The target is pyridoxamine 5'-phosphate oxidase from Baekduia.

Target sequence: METATLPNMDSEMTGITWEQVQERLRGARTYWLATTRADGRPHAMPLWGVWLDGGLWFGTGLESVKGRNLLRDPRAVVHTESGDDVVILEGTAVRAEDDAAYTAYAAKYDMEASAAAFAALPQVGALFRFTPEIAHTWLEVSFETSRATFRLA

Starting nanobody, numbered sequentially along its chain: QVQLVESGGGLVQAGGSLRLSCAASGFTFPIIAMAWYRQAPGKEREWVAAIATGDGDTRYADSVKGRFTISRDNAKNTVYLQMNSLKPEDTAVYYCNVLALTHRGNLIAYWGQGTQVTVSA

A model of the two together, with the target as the first chain:
């Protein structure tokens, strides 16, 4: 069985490092989320979210299309906006709670006054944590030397 | 345009009761929770109580548990705070807060203008 290790290893690697990927994920204001409908058709939607401790935290209504999709099938793809500085994550998103995630979300989107409300509510309907399992990254201008694939779980 | 209008504040003796109301209008996207906050002079705004619109789950700050009750009228899109056994330390401006989800799944918050509650010793 072959599995990729988390690539926080040494400077001998020629591709983009995992830390560089995480810098891109922390810095992104908007992400794209792809989910699967009950009949197998894909669904895609932009999201606000916060990258924290190796995962993406985001909120959605449980009765929204993406909420219903994830409750049925947690498999998802998350990617950043650029097709030229690429980060694509395959993984799962499940409901979860985390006080640090609520605080970081409020801070990222300039809602610090509301941070206590986010943290105090019984999981504001649908806080999800996306956990990546595989990441694909590259820079289009230097694809062969920048590309990397990470197996994270 | 979104509006939150609080009412029901006033002056009351310690041990008394008041009922606050907050009417929400103008929302074009789902409200997911409604809450009350309060702010005493010279202090930071603090959370008091919240109610989820879906299942109606309620939460309270420890300082008000057993004395305050939050409730909601879905037909009027109105949230209430029944305040019993009031103490002078409950004196504050009480603010209605509404949490909503935009079409992108973004959490966003709206605030009312506040209603004064004064509890005399």
């Amino acid at each position: 069985m072959e599995t990729a290790t988390l690539p926080n290893m040494d400077s001998e690697m020629t591709g983009i490092t995992w830390e560089q990927v995480q810098e891109r994920l922390r810095g992104a204001r908007t992400y794209w989320l792809a989910t699967t409908r009950a009949d197998g058709r894909p669904h895609a939607m932009p999201l606000w979210g916060v990258w924290l401790d190796g995962g993406l935290w985001f909120g959605t209504g449980l009765e929204s299309v993406k909420g219903r999709n994830l409750l049925r099938d947690p498999r998802a793809v998350v990617h950043t906006e650029s097709g030229d500085d690429v980060v694509i994550l395959e993984g799962t998103a499940v409901r979860a709670e985390d006080d640090a995630a609520y605080t970081a979300y409020a801070a990222k989107y300039d809602m610090e006054a509301s941070a206590a409300a986010f943290a105090a509510l019984p999981q504001v309907g649908a806080l999800f944590r996306f956990t990546p399992e595989i990441a694909h990254t590259w820079l289009e201008v230097s694809f062969e030397t920048s590309r990397a694939t990470f197996r994270l779980a | 345009q979104v509006q939150l209008v609080e009412s029901g504040g006033g002056l009351v003796q310690a041990g008394g009761s008041l009922r606050l109301s907050c009417a929400a209008s103008g929302f074009t996207f789902p409200i997911i929770a409604m809450a009350w906050y309060r702010q005493a002079p010279g202090k930071e705004r603090e959370w008091v109580a919240a109610i989820a619109t879906g299942d109606g789950d309620t939460r309270y700050a420890d300082s008000v548990k057993g004395r305050f009750t939050i409730s909601r009228d879905n037909a009027k899109n109105t949230v209430y705070l029944q305040m019993n056994s009031l103490k002078p330390e409950d004196t504050a401006v009480y603010y209605c807060n509404v949490l909503a989800l935009t079409h992108r799944g973004n959490l966003i918050a709206y605030w009312g203008q506040g209603t004064q509650v004064t509890v005399s010793a």

Every structure and binding outcome here is computed, not measured.

## Mutant 1: Arg59→Tyr

Problem: Our reference, the best design so far, is the starting nanobody. It has no reliably modelled position on the target, so we cannot say what its CDR2 residue Arg59 touches. Evaluate Arg59→Tyr: better binder, worse binder, or equivalent?

Solution: About equivalent, by prediction. Exchanging a positive charge for an aromatic ring leaves the binding mode unresolved, and we keep Arg59.

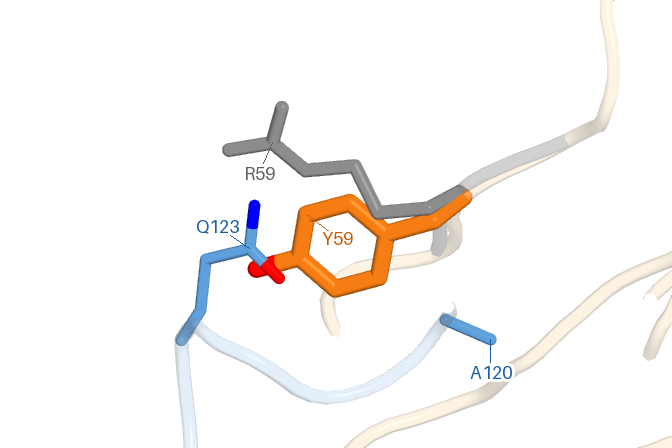
Arg59→Tyr near target Ala120 and Gln123, with the old binder laid onto the new pose, the old side chain gray, the new one orange and target residues blue. The close-ups each come from a single predicted structure, whose polar contacts are dashed; the text goes by what most predictions agree on, which may be fewer bonds.

## Mutant 2: Arg104→Phe

Problem: The binder's Arg104, in CDR3, likewise has no contacts we can trust. Does Arg104→Phe reduce affinity for the target?

Solution: No, predicted affinity increases, and this mutant becomes the reference. A defined complex emerges, with Phe104 resting against target Met45 and Pro46 and its backbone hydrogen-bonded to target Lys66. That nonpolar methionine and proline surface probably suits a phenyl ring better than a flexible, charged arginine.

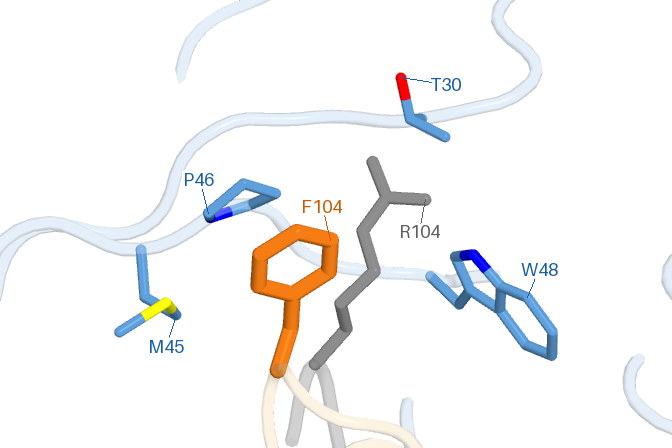
Arg104→Phe with target Thr30, Met45, Pro46 and Trp48.

## Mutant 3: Phe104→Pro

Problem: The binder's Phe104 meets target Met45 and Pro46 with its ring and target Lys66 with its backbone. True or false: Phe104→Pro strengthens binding.

Solution: False; predicted binding gets weaker, and the binder's placement becomes uncertain. Proline is also nonpolar, but it probably reaches less of the patch and may distort the loop. Phe104 stays.

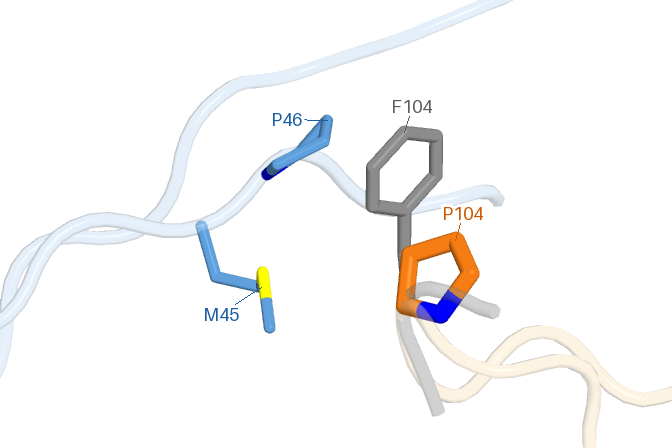
Phe104→Pro beside target Met45 and Pro46.

## Mutant 4: Ala109→Thr

Problem: Ala109, in CDR3, only grazes target Met111. Does Ala109→Thr compromise binding relative to the reference?

Solution: No, it is predicted roughly to match it. Threonine contacts target Met111, Ser114 and Phe118 and forms a hydrogen bond to that serine. These added contacts bring no clear benefit, perhaps because the hydroxyl merely trades a bond to water for one to protein. We keep Ala109.

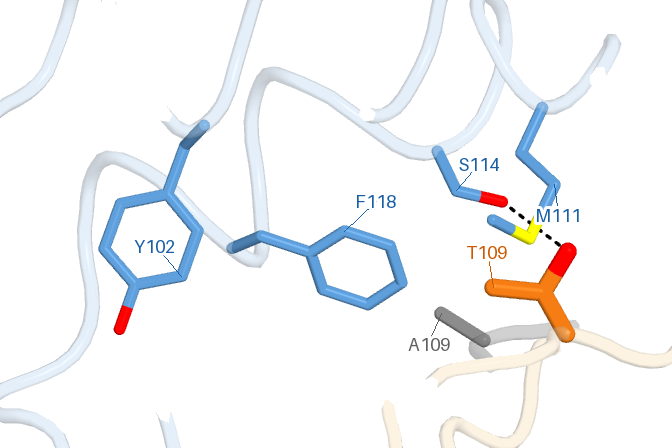
Ala109→Thr among target Tyr102, Met111, Ser114 and Phe118.

## Mutant 5: Asn106→Leu

Problem: Asn106, in CDR3, lies against target Trp48 and hydrogen-bonds to both that residue's backbone and target Lys66. Sort Asn106→Leu into one of three bins: stronger binder, weaker binder, or no change.

Solution: Weaker binder, by a large predicted margin, with no dependable model of the complex. Leucine is close to asparagine in size, but its side chain cannot form hydrogen bonds, so the missing amide is the likely cause. Asn106 stays.

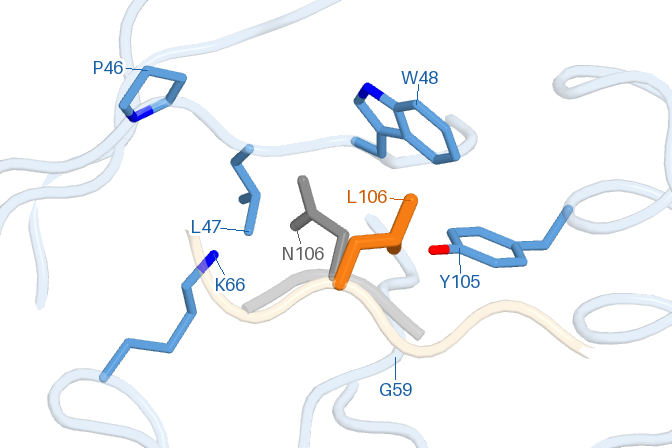
Asn106→Leu laid onto the earlier design's pose, near target Leu47, Trp48 and Lys66.

## Mutant 6: Leu101→Asn

Problem: Leu101, in CDR3, sits against target Gly61. Up, down, or flat: binding after Leu101→Asn?

Solution: Down, in the prediction, and the new contacts cannot be assigned. Glycine leaves the target's backbone open for a nonpolar side chain to cover. Asparagine may cover it less well while costing more to remove from water. We retain Leu101.

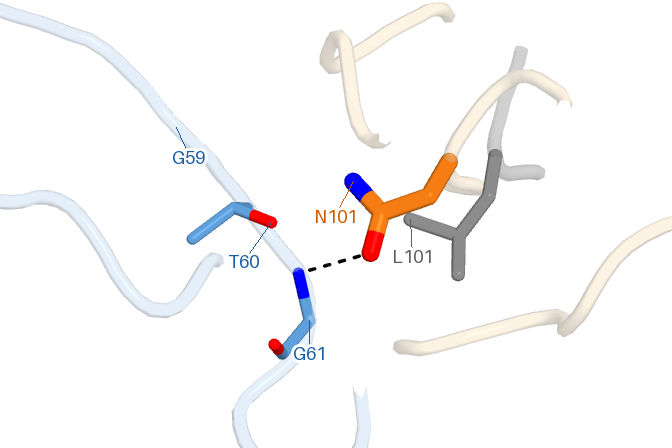
Leu101→Asn alongside target Gly59, Thr60 and Gly61.

## Mutant 7: Leu107→Trp and Ile108→Val

Problem: In CDR3, Leu107 touches target Gly59, Thr60, Phe118 and Gly125, while its backbone hydrogen-bonds to target Tyr105 and the backbone of Gly59. Its neighbor Ile108 contacts target Met111. Evaluate Leu107→Trp with Ile108→Val: better binder, worse binder, or equivalent?

Solution: A worse binder is predicted, with no settled position on the target. Tryptophan may be too bulky to preserve the backbone pairing, or valine may be too short to reach the methionine. We cannot separate the effects, and neither mutation is kept.

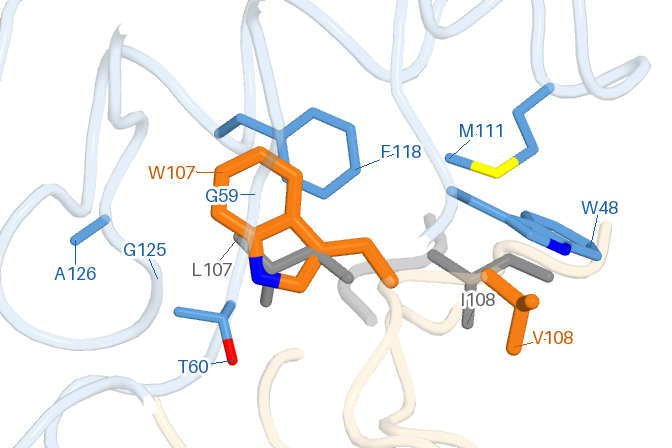
Leu107→Trp and Ile108→Val with target Gly59, Thr60, Met111 and Phe118.

## Mutant 8: Phe104→Arg and Asn106→Ser

Problem: The binder's Phe104 covers target Met45 and Pro46, and its Asn106 bridges target Trp48 and Lys66. Does Phe104→Arg together with Asn106→Ser reduce affinity?

Solution: Yes, predicted affinity falls sharply, and the complex is no longer well defined. We have already seen arginine do worse than phenylalanine here. Serine may add to the loss by being too short to make both hydrogen bonds, though it is not tested alone. The reference stands.

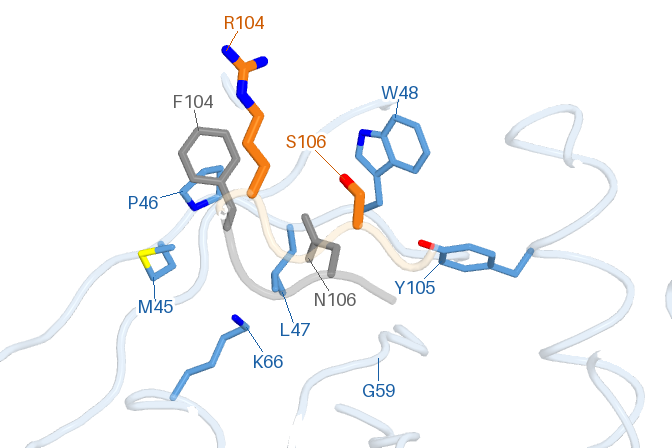
Phe104→Arg and Asn106→Ser with target Met45, Pro46, Trp48 and Lys66.

## Mutant 9: Asn106→Tyr

Problem: Consider again the hydrogen bonds from the binder's Asn106 to the target's Lys66 and Trp48 backbone. True or false: Asn106→Tyr strengthens binding.

Solution: False; computed binding weakens, and no trustworthy arrangement emerges. Tyrosine can form hydrogen bonds, but its hydroxyl sits at the far end of a large ring, probably out of position for partners that a compact amide reaches. Asn106 remains.

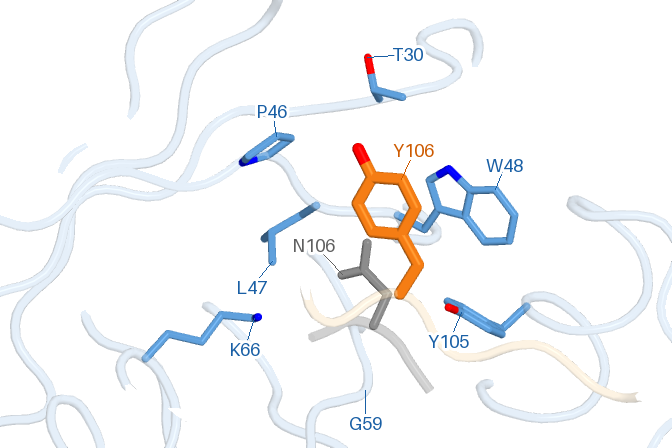
Asn106→Tyr near target Trp48, Gly59, Lys66 and Tyr105.

## Mutant 10: Phe104→Trp

Problem: The ring of the binder's Phe104 lies on target Met45 and Pro46. Does Phe104→Trp, a change to a larger aromatic, compromise binding relative to the reference?

Solution: Yes, it compromises predicted binding and leaves the docking in doubt. The indole may be too broad for this spot. Since arginine, proline and tryptophan all trail phenylalanine, shape seems to matter along with nonpolar character. We keep Phe104.

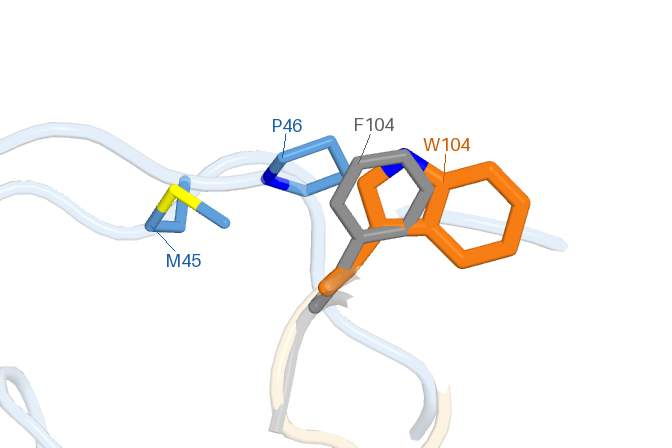
Phe104→Trp next to target Met45 and Pro46.

## Mutant 11: Thr102→Ala

Problem: Thr102, in CDR3, leans on target Trp48. Where does Thr102→Ala belong: stronger binder, weaker binder, or no change?

Solution: Weaker binder, as modelled, with contacts too uncertain to read. Alanine lacks threonine's hydroxyl and branching methyl, which may cost packing against the tryptophan or support for the loop's shape. Thr102 stays.

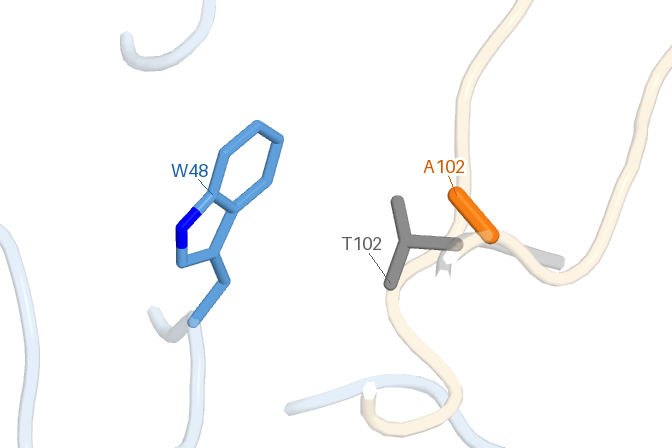
Thr102→Ala beside target Trp48.

## Mutant 12: Asn106→Trp and Ala109→Asn

Problem: In CDR3, Asn106 hydrogen-bonds to target Trp48 and Lys66, while Ala109 just brushes target Met111. Up, down, or flat: binding after Asn106→Trp plus Ala109→Asn?

Solution: Down, and steeply so in the prediction, with no convincing bound structure. Replacing the amide at binder position 106 with a bulky ring is a plausible cause, given the single mutations there, but the new Asn109 could contribute. We carry neither forward.

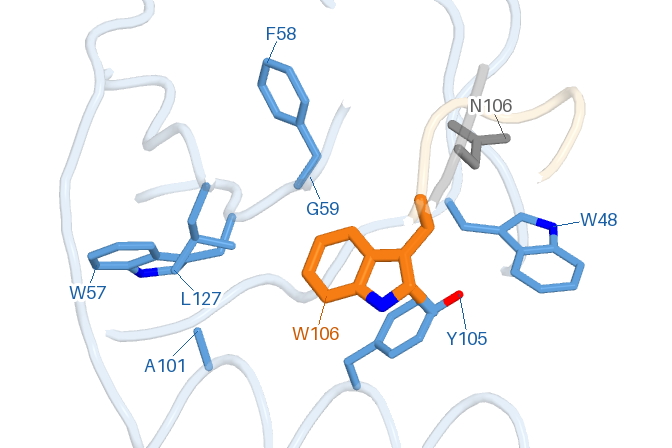
Asn106→Trp among target Trp48, Trp57, Phe58 and Tyr105.

## Mutant 13: Ala33→Met

Problem: Over in CDR1, Ala33 makes only glancing contact with target Leu121 and Val124. Evaluate Ala33→Met: better binder, worse binder, or equivalent?

Solution: Worse binder, by prediction, and it cannot be placed reliably. Methionine should suit these nonpolar neighbors chemically, so the contacts alone do not explain the loss. Its long, flexible chain may simply fit the space poorly. The reference is unchanged.

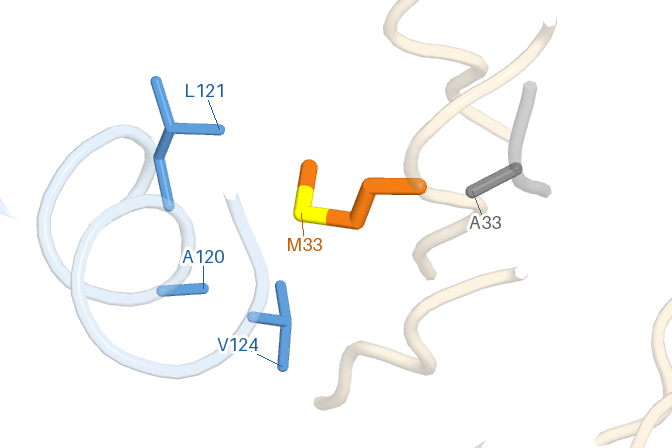
Ala33→Met with target Ala120, Leu121 and Val124.

## Mutant 14: Gly105→Thr

Problem: The binder's Gly105, in CDR3, makes a backbone hydrogen bond to target Thr60. Does Gly105→Thr reduce affinity?

Solution: Yes, computed affinity decreases, and the binding mode becomes unclear. Glycine allows close approaches and backbone angles that are difficult for other residues. A branched threonine may crowd the target or bend the loop away from it. We keep Gly105.

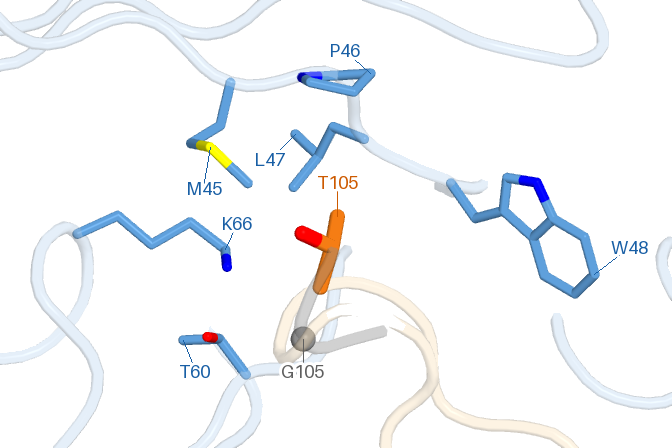
Gly105→Thr near target Pro46, Leu47, Thr60 and Lys66.

## Mutant 15: Leu101→Pro and Leu107→Tyr

Problem: The binder's Leu101 covers target Gly61. Its Leu107 pairs backbones with target Gly59 and also touches target Thr60, Phe118 and Gly125. True or false: Leu101→Pro with Leu107→Tyr strengthens binding.

Solution: False; predicted binding gets much weaker, and no clear interface survives. Proline may kink CDR3, and tyrosine may overfill the space that leucine occupies. Both aromatic replacements of Leu107 come with a second mutation, so that explanation remains tentative. Both leucines stay.

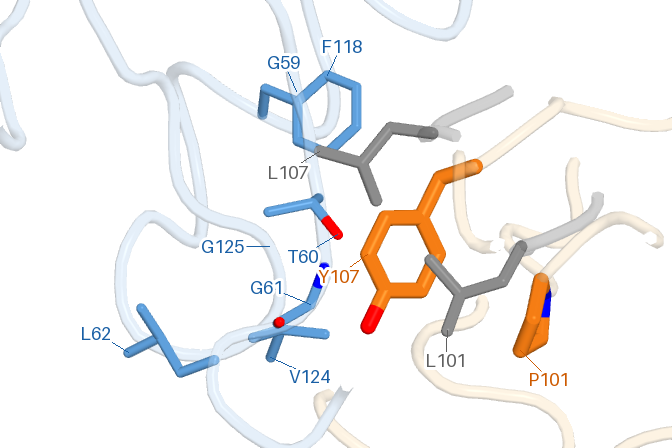
Leu101→Pro and Leu107→Tyr with target Gly59, Thr60, Gly61 and Phe118.

## Mutant 16: Pro30→Ser and Ala33→Ile

Problem: In CDR1, Pro30 has no consistent contact with the target, and Ala33 scarcely reaches target Leu121 and Val124. Does Pro30→Ser with Ala33→Ile compromise binding relative to the reference?

Solution: No, it is a large predicted improvement, and this mutant becomes the reference. Ile33 nestles against target Ala117, Phe118, Leu121 and Val124, while Ser30 finds no lasting partner. In the binder's framework, Tyr37 gains packing and a hydrogen bond with target Ser114, and Trp47 now meets target Ala117. Binder Ala50 loses its contact with target Leu121, as does binder Leu107 with target Gly125.

Compact, branched isoleucine plausibly fills a nonpolar space that alanine underfills and methionine fits poorly. However, serine could also help by relaxing CDR1, so the credit belongs to the pair.

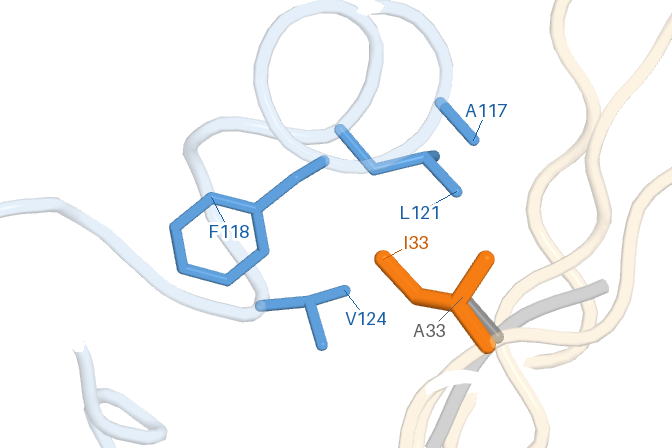
Ala33→Ile among target Ala117, Phe118, Leu121 and Val124.

## Mutant 17: Ala52→Ile

Problem: Ala52, in CDR2, rests on target Leu121. Sort Ala52→Ile: stronger binder, weaker binder, or no change?

Solution: A far weaker binder is predicted, with no secure placement. Alanine already reaches the leucine, so three extra carbons probably push the surfaces apart. Ala52 stays.

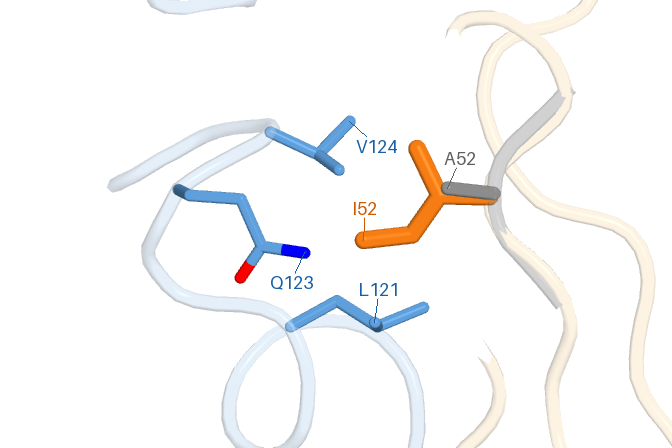
Ala52→Ile laid onto the earlier design's pose, near target Leu121, Gln123 and Val124.

## What the predictions favor

The best design overall is mutant 16. It carries Pro30→Ser, Ala33→Ile and Arg104→Phe, and is predicted to bind far better than the starting nanobody.

Final sequence: QVQLVESGGGLVQAGGSLRLSCAASGFTFSIIIMAWYRQAPGKEREWVAAIATGDGDTRYADSVKGRFTISRDNAKNTVYLQMNSLKPEDTAVYYCNVLALTHFGNLIAYWGQGTQVTVSA

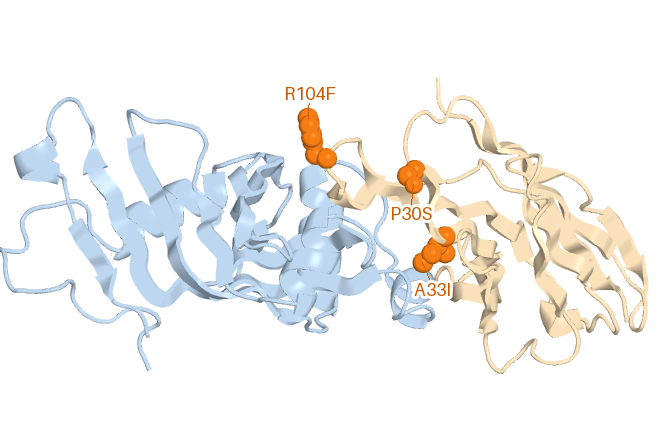
The whole final complex, with the target pale blue, the binder pale orange and the side chains that differ from the start as orange spheres.

The predictions favor a CDR3 fitted closely to the target strands that carry Met45 to Leu47 and Gly59 to Gly61. In the binder, that means phenylalanine at 104 for the nonpolar patch, glycine at 105, and asparagine at 106 for hydrogen bonds to the target's Lys66 and Trp48 backbone. Leucine at binder position 101 and threonine at 102 also beat their replacements, although Thr102 is not among the final contacts. The binder's Leu107, which pairs backbones with target Gly59, and its Ile108 appear worth keeping, on the evidence of double mutants only.

Against the target's nonpolar Ala117, Phe118, Leu121 and Val124, the favored binder has branched isoleucine at 33, introduced together with serine at 30, and small alanine at 52. Its framework adds packing through Tyr37, Trp47 and Trp111, and a salt bridge from Arg45 to target Glu112, though no mutation tests these.

The predictions disfavor losing the amide at binder position 106, putting arginine, proline or tryptophan at 104, placing methionine at 33, and adding branched bulk at 52 or 105. Extra contacts alone, as with threonine at 109, need not improve predicted binding; what seems to count is a side chain with both the chemistry and the shape for its site.